Here is the chemical problem. The target is the large ribosomal subunit protein uL22 from bacteria, possibly just one domain of it, and in the ribosome it helps line the tunnel through which new proteins leave. The site is mostly helix, with a small glycine-rich loop alongside. Part of it is greasy, part is acidic, and the loop offers little beyond backbone. So a binder has to bury oil, live beside negative charge and settle against glycines, all at once.

Everything here about structures and about binding comes out of a computer's prediction; none of it has been measured at a bench.

The target sequence: MADFQATLSNASISAQKMRLVVDLVRGKSAQQAVTILTFTPSKAAQPLLKLVKSAIASAAQNQGVGIEELYVHAITADEAPTRKWRRFGARGRFKPMFRRSSHVTVTLRQRAAAQTTAPASKATAAKAEK

The binder is a nanobody, numbered straight along its chain rather than by an antibody scheme. The starting sequence: QVQLQESGGGLVQAGGSLRLSCAASGRTISDYNMGWFRQAPGKEREFVAAVDGILGYTYNADSVKGRFTISRDNAKNTVSLQMNSLKPEDTAVYYCAAGRGGLRRESYYQYWGQGTQVTVSS

In silico complex, binder last:
Amino acid sequence: MADFQATLSNASISAQKMRLVVDLVRGKSAQQAVTILTFTPSKAAQPLLKLVKSAIASAAQNQGVGIEELYVHAITADEAPTRKWRRFGARGRFKPMFRRSSHVTVTLRQRAAAQTTAPASKATAAKAEK
Amino acid sequence: QVQLQESGGGLVQAGGSLRLSCAASGRTISDYNMGWFRQAPGKEREFVAAVDGILGYTYNADSVKGRFTISRDNAKNTVSLQMNSLKPEDTAVYYCAAGRGGLRRESYYQYWGQGTQVTVSS
């Protein structure tokens, strides 16, 4: 049973807002997660979609594990260090501005080997249907 | 229902190249995983290469990594296997397969072609 992990660091979205979308895909199959994120109208959806695809690509290209075998075993959004930046205000006053960010970690897990569904015997001569 | 037909097999010298093609009919294969398997005389059929139907990622068996390249053309409803630097050990019947269970195992594939012979002479 193999796990495939990917991380998104310092996304320009608060952890609170990120969790709304993260919760939609927690526990879903990898295929369902891609579909959900593709059609979710949220600023967080695209970075999460890229993140999930990155973990899927790792599974496929490194170990030959297909998307059908994968599910979102764990996905978490944590607060990243807040970046301070300065804005020059009226009368020369300095106003601190805080930009919230988040870290997201996804772990896809390969399902245990499914029971054999099909191959039983090879087709003996496929006649006209080939 | 999907019918698969391989073509491009034949006799080739060691070190040579060959391109197999697999045409699908009856149904569009754009969302199927497509794979190539091979069976040498007296051996069990083994995985060669696959391309994922959903995201298009490819995977090659270690024995052919760097030498074989799988590609798919959804507009032509075909999948191809470019085989370079062929060795006598690559001699086998090559089968094209389509399925939706995963990439590497025969059990993931529901539809199979009849096979095409590839023979690599030394």

On the target, V34, K53, I56, A57 and A60 form the greasier helical side, with I67 nearby. G64, V65 and G66 make the loop, and E68 and E69 bring the acid. On the binder, the second CDR lays I54, L55, Y57 and Y59 over the helices and the start of the loop. The third sends L103 and R104 to the loop and Y108 to E69. N33, in the first CDR, hydrogen-bonds to E68, while D52 sits uncomfortably near that same acid. This is our first running best.

## Design 1: L103F

We begin in CDR3. L103 on the binder rests against the target's G64 and G66, and the mutation makes it phenylalanine: still greasy, but larger and aromatic. L103F is worth a look, because it is predicted to impair binding to the target badly. The running best stays as it was. F103 has no placement we can trust, so there are no new contacts to read. My inference is that the bulkier, stiffer ring fits poorly against this small loop.

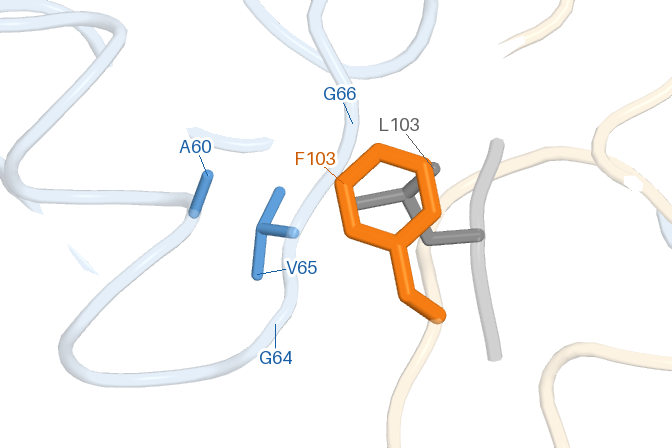
Close-up of L103F near target residues A60, G64, V65 and G66, with the old side chain gray, the new one orange and the target blue. The close-ups each come from a single predicted structure, whose polar contacts are dashed; the text counts only contacts that most of the models share.

## Design 2: L55E

Now to CDR2, where the binder's L55 covers the target's K53 and I56. The mutation trades a greasy side chain for an acid. A greasy-to-acidic swap, L55E in the binder — and it is predicted to weaken binding to the target by a large margin. It is not carried forward. The prediction can't place E55 reliably. One might have hoped for attraction to K53, but the likelier story is that a charged group is a poor replacement for oil over I56.

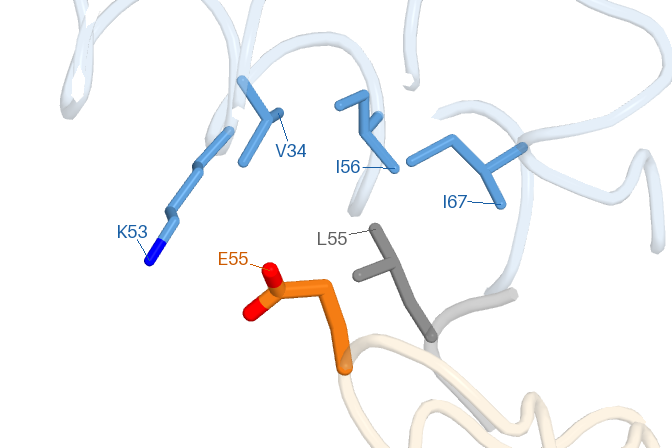
Close-up of L55E, with target residues V34, K53, I56 and I67.

## Design 3: G102M

Back in CDR3, G102 has no side chain and only grazes G66, E68 and E69 on the target. The mutation gives it a long, greasy one. For the G102M variant, predicted affinity for the target relative to the running best falls a long way. We keep the running best. M102 gets no dependable position. Presumably the added bulk crowds a spot where the binder already runs close to the target.

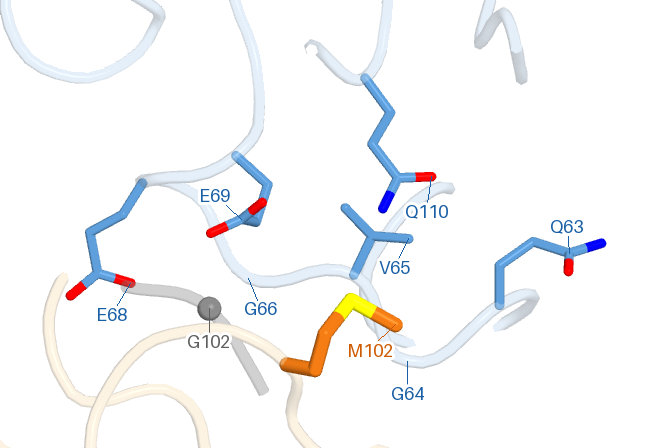
Close-up of G102M, with target residues Q63, G64, V65, G66, E68, E69 and Q110.

## Design 4: S107E

S107 is also in CDR3, but it makes no lasting contact with the target. The mutation puts a negative charge there. S107E is worth a look, because it isn't expected to move binding to the target much either way. The running best remains in place. E107 makes no steady contact either, which probably explains the quiet result: the new charge has no close partner to attract or repel.

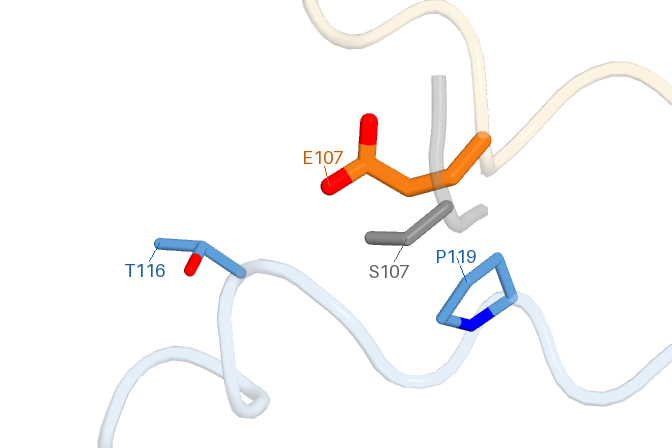
Close-up of S107E, with target residues T116 and P119.

## Design 5: R104E

R104 on the binder does two jobs. Its side chain hydrogen-bonds to the backbone of the target's Q63, and it also lies against G64. The mutation reverses its charge. A full charge reversal, R104E in the binder — the prediction is that it weakens binding to the target severely. R104 stays in the running best. E104 has no trustworthy pose. A likely reason is that an acid suits this acidic neighborhood far less well than arginine does.

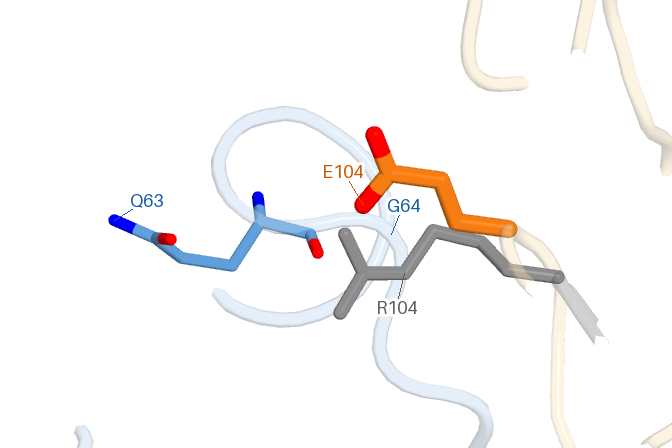
Close-up of R104E, with target residues Q63 and G64.

## Design 6: L55R

We return to L55, over K53 and I56, this time with a positive charge: leucine becomes arginine. For the L55R variant, affinity for the target is predicted to fall far below that of the running best. The leucine is kept. R55 can't be placed with confidence. Taken with L55E, this suggests that the sign of the charge isn't the main issue. Either charge gives up the greasy cover, and arginine also brings a second positive group toward K53.

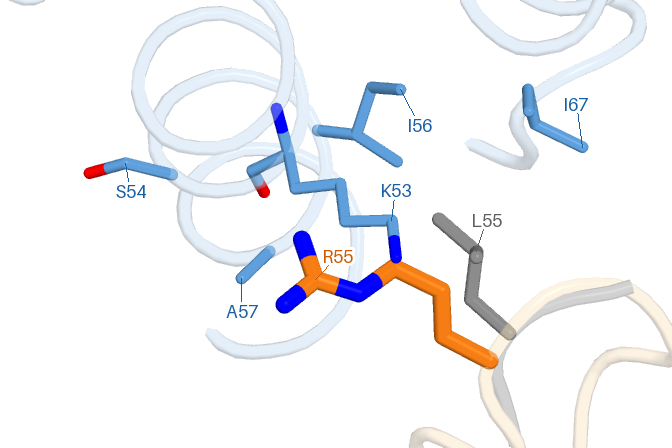
Close-up of L55R laid onto the earlier design's pose, with target residues K53, S54, I56, A57 and I67.

## Design 7: G102K + L103N

Here two neighbors change together. G102 grazes G66, E68 and E69, and L103 packs against G64 and G66. They become lysine and asparagine. G102K + L103N is worth a look, because the pair is predicted to impair binding to the target heavily. Neither mutation is carried forward. Neither new residue has a reliable placement. Lysine might have been drawn to the acids, but any such benefit doesn't rescue the pair. Losing leucine's greasy contact may contribute, though this design can't divide the blame.

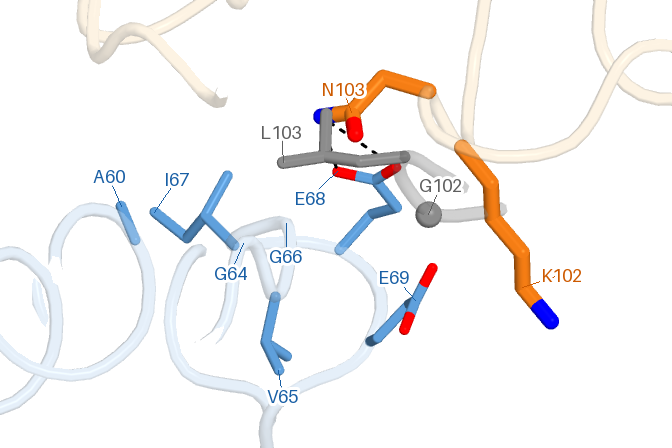
Close-up of G102K + L103N, with target residues A60, G64, V65, G66, I67, E68 and E69.

## Design 8: R104S

R104 again, with its hydrogen bond to the Q63 backbone and its contact with G64. This time it becomes serine, which is small, polar and uncharged. A shortening of the side chain, R104S in the binder — by prediction, it weakens binding to the target, clearly but less drastically than R104E did. The arginine stays. S104 now just brushes G64, and the hydrogen bond to Q63 is gone. Serine is probably too short to do arginine's work.

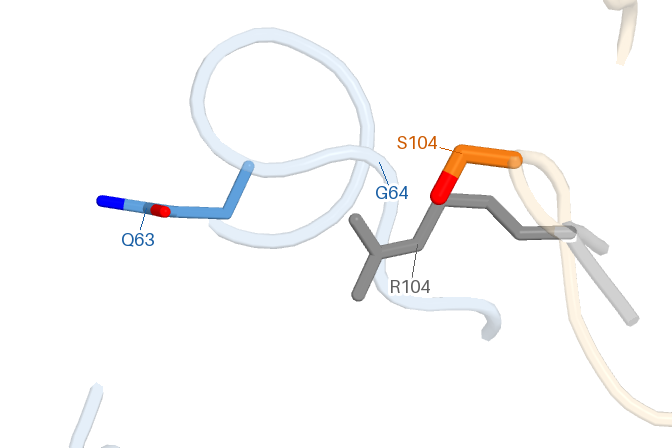
Close-up of R104S, with target residues Q63 and G64.

## Design 9: N33D + R100E

Both of these binder positions face the target's E68. N33 hydrogen-bonds to it, and R100 just touches it. Both now become acids. For the N33D + R100E variant, predicted affinity for the target relative to the running best falls steeply. Neither mutation is kept. The prediction settles on no firm position for either residue. Two new negative charges near a glutamate should repel it, which is a sensible reading of the pair, but we can't say which one matters more.

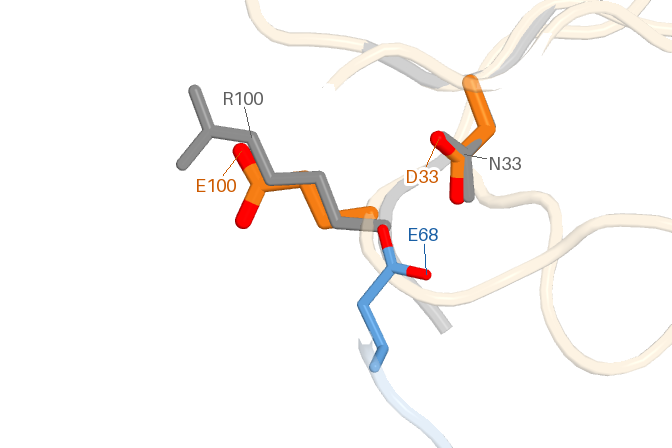
Close-up of N33D + R100E laid onto the earlier design's pose, with target residue E68.

## Design 10: L103H

Back to L103 and its contacts with G64 and G66. Now it becomes histidine, a ring that is more polar than leucine. L103H is worth a look, because it is expected to impair binding to the target strongly. Leucine holds its place. H103 has no dependable pose. Phenylalanine kept the grease and still did badly, so polarity can't be the whole story. Leucine's particular size and shape seem to matter here too.

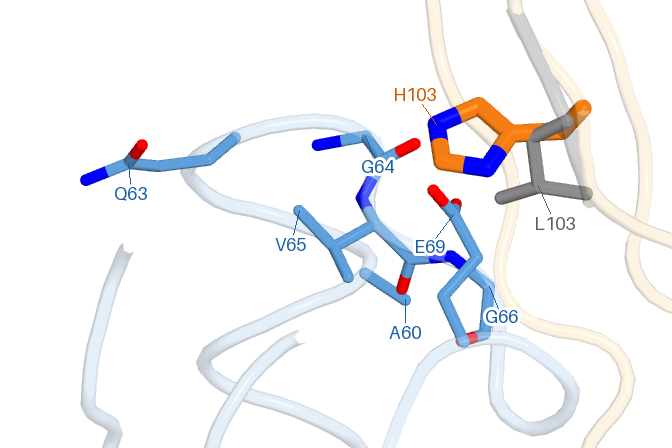
Close-up of L103H laid onto the earlier design's pose, with target residues A60, Q63, G64, V65, G66 and E69.

## Design 11: E106L

E106 is in CDR3 and has no steady contact with the target. The mutation replaces its acid with a greasy leucine. An acid removed away from the contact surface, E106L in the binder — the prediction is that it strengthens binding to the target. E106L is carried forward, and this is the new running best. L106 itself still has no steady contact. Elsewhere, I54 now also packs on E68, and the backbone of G101 hydrogen-bonds to E68. Those gains fit the result, but the contacts don't show how position 106 brings them about.

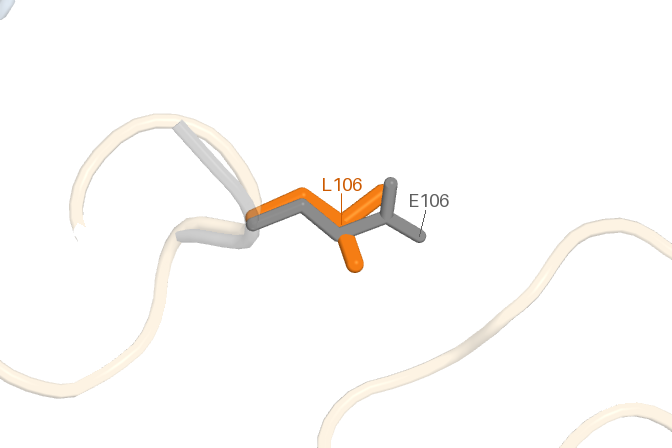
Close-up of E106L, with the old binder laid onto the new pose and no target residue near enough to be drawn.

## Design 12: G101D

With E106L in place, G101's backbone hydrogen-bonds to the target's E68. The mutation adds an acidic side chain at that point. For the G101D variant, affinity for the target is predicted to fall relative to the running best. Glycine is retained. The binder shifts, D101 only skims E68 and E69, the backbone hydrogen bond disappears, and I54 loses its contact with E68. The simplest inference is repulsion: another negative charge has arrived beside two glutamates.

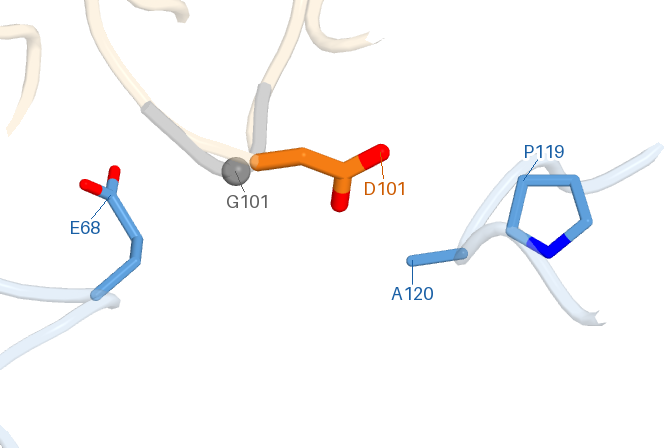
Close-up of G101D, with target residues E68, P119 and A120.

## Design 13: Y57H

Y57 is a broad aromatic contact in CDR2, spread across I56, A57, A60 and Q61 of the target. Histidine keeps a ring, but a smaller and more polar one. Y57H is worth a look, because it is predicted to impair binding to the target by a wide margin. The tyrosine stays. H57 isn't placed with any confidence. Histidine probably can't cover so much of this largely greasy surface.

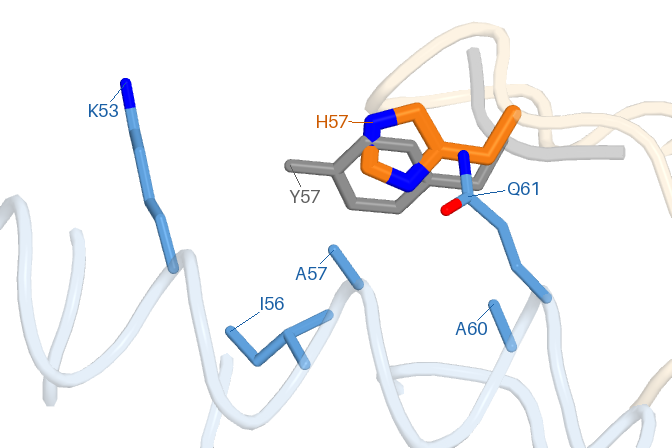
Close-up of Y57H laid onto the earlier design's pose, with target residues K53, I56, A57, A60 and Q61.

## Design 14: L55F

We come back to L55, above K53 and I56, where both charged replacements did badly. Phenylalanine stays greasy and adds size. A larger, aromatic side chain, L55F in the binder — and it is predicted to strengthen binding to the target. L55F joins E106L in the new running best. F55 keeps K53 and I56 and adds V34. The pose shifts, and L103 picks up A60, while I54's contact with E68 and G101's backbone hydrogen bond are lost. Wider greasy cover is the likely gain, apparently worth more than what was given up.

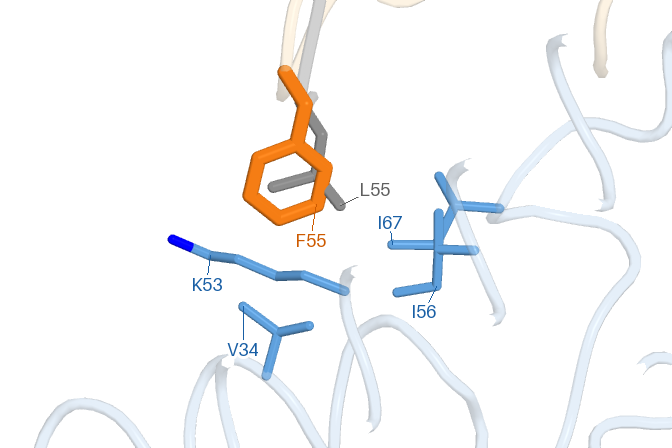
Close-up of L55F, with the old binder laid onto the new pose and target residues V34, K53, I56 and I67.

## Design 15: Y111F

Y111 sits late in CDR3 with no steady contact to the target. The mutation removes its hydroxyl and keeps the ring. For the Y111F variant, predicted affinity for the target stays about level with the running best. The tyrosine remains. F111 now lightly touches A128 and E129, near the target's far end. Such glancing contacts probably add little, and the missing hydroxyl doesn't seem to be needed.

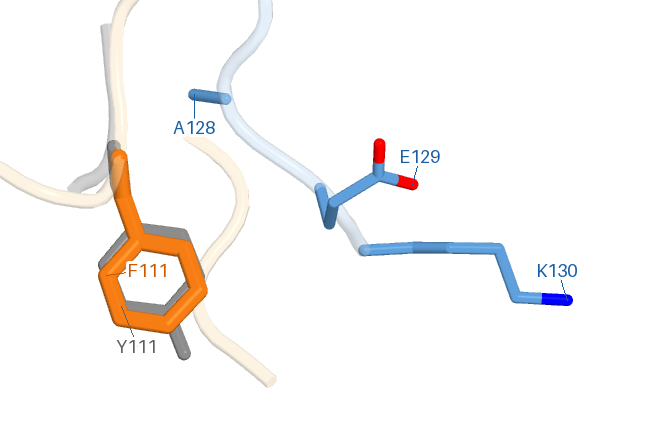
Close-up of Y111F, with target residues A128, E129 and K130.

## Design 16: S107E

This is the same mutation as in design 4, now made on a binder carrying E106L and L55F. S107 still has no steady contact with the target. S107E is worth a look, because it again isn't predicted to move binding to the target appreciably. Serine stays. E107 now grazes S121, a weak touch at best. The position appears to lie outside the working interface in this background too.

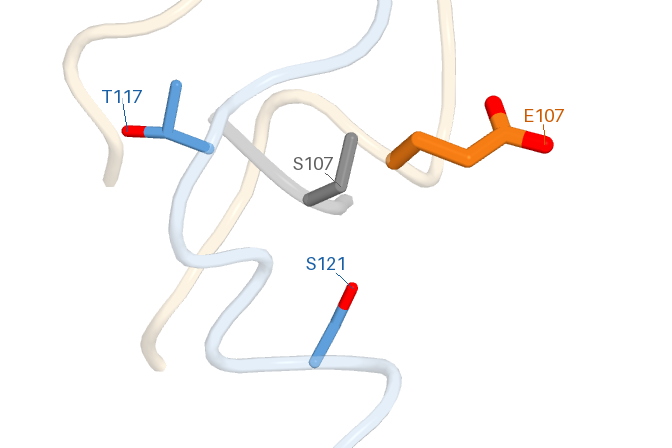
Close-up of S107E in the newer background, with target residues T117 and S121.

## Design 17: Y109R + Y111L

Two CDR3 tyrosines change together, and neither holds a steady contact with the target. Y109 becomes arginine and Y111 becomes leucine. A paired change, Y109R + Y111L in the binder — by prediction, it weakens binding to the target greatly. Both tyrosines are retained. Yet R109 forms a salt bridge with E129, R100 forms one with E68, and F55 reaches I67. Against that, the pose shifts, N33 loses its hydrogen bond to E68, and L103 leaves G66. Perhaps the new charge pairs pull the binder away from a better fit, but the contacts don't settle it, or say which mutation is responsible.

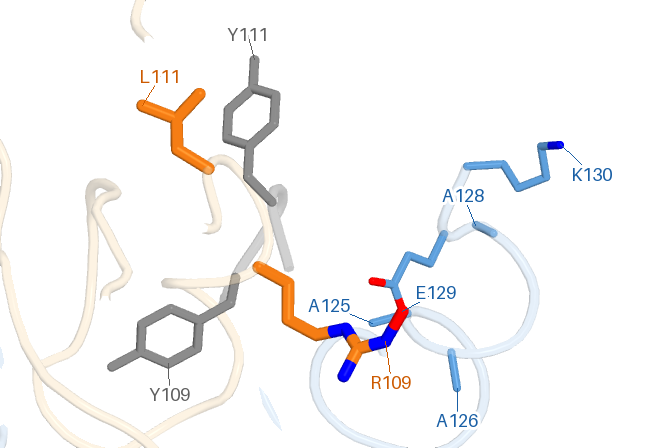
Close-up of Y109R + Y111L, with target residues A125, A126, A128, E129 and K130.

## Design 18: I54T + G101L

Last, a pair spanning two loops. I54 packs on the target's I67, and G101 grazes E68 and E69. They become threonine and leucine. For the I54T + G101L variant, predicted affinity for the target rises above that of the running best. Both mutations are carried forward. T54 still packs on I67, and L101 still only grazes the two acids. What changes is that D52 no longer sits close to E68. Easing that repulsion may help, but D52 also moved away in the previous design, which did badly, so it can't be enough alone. Nor can we split the credit between the two mutations.

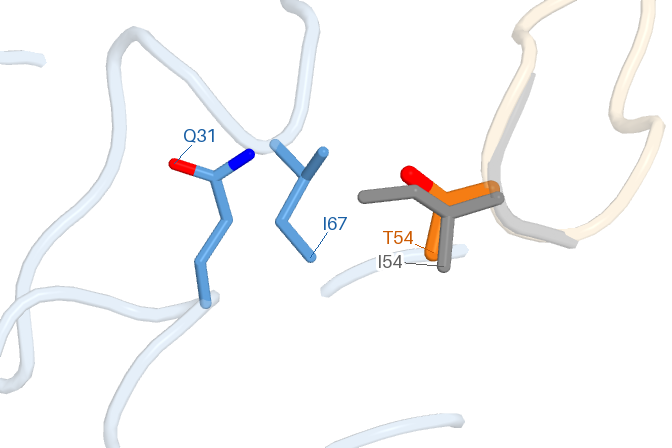
Close-up of I54T, with target residues Q31 and I67.

That leaves us with the overall best, which carries I54T, L55F, G101L and E106L. It is predicted to bind far better than the start, though confidence in its interface is only moderate. The final sequence: QVQLQESGGGLVQAGGSLRLSCAASGRTISDYNMGWFRQAPGKEREFVAAVDGTFGYTYNADSVKGRFTISRDNAKNTVSLQMNSLKPEDTAVYYCAAGRLGLRRLSYYQYWGQGTQVTVSS

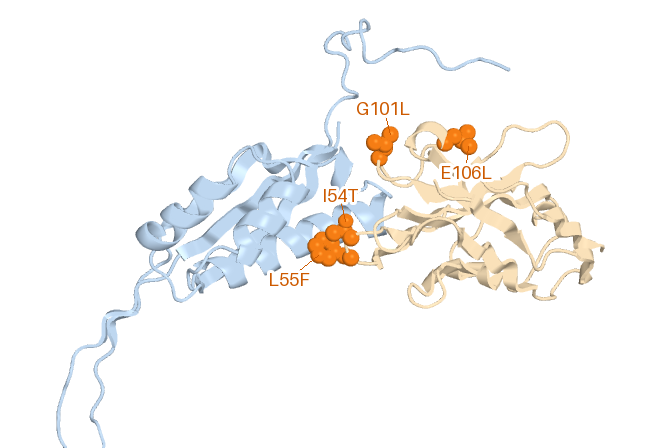
The whole final complex, with the target pale blue, the binder pale orange and the side chains that differ from the start shown as orange spheres.

## What this target wants from a binder

The predictions favor a greasy, aromatic anchor at position 55, over V34, K53 and I56. Leucine serves, phenylalanine does better, and either charge fails. Beside it, position 57 favors tyrosine's broad ring across I56, A57, A60 and Q61; histidine falls well short.

At the glycine loop, keep leucine at 103. Phenylalanine and histidine both fail there, and asparagine fails alongside G102K. Keep arginine at 104, with its hydrogen bond to the Q63 backbone, since serine loses ground and glutamate loses far more. G102 looks best left bare: methionine does badly, and lysine does too, though only in that pair.

Near E68 and E69, avoid adding acids. G101D points that way, and N33D + R100E agrees without separating its two parts. N33 and Y108 supply hydrogen bonds to this edge in the final design, while Y108, like Y59 over the loop, was never varied. Leucine at 101 and threonine at 54 are acceptable together, their separate worth unknown.

Away from the contacts, S107E and Y111F change little, yet E106L helps for reasons the contacts leave open. And Y109R + Y111L is a caution: new salt bridges don't guarantee a better prediction if the rest of the fit is disturbed. So the advice is to protect the greasy anchors and the loop contacts first, and only then go looking for extra charge pairs.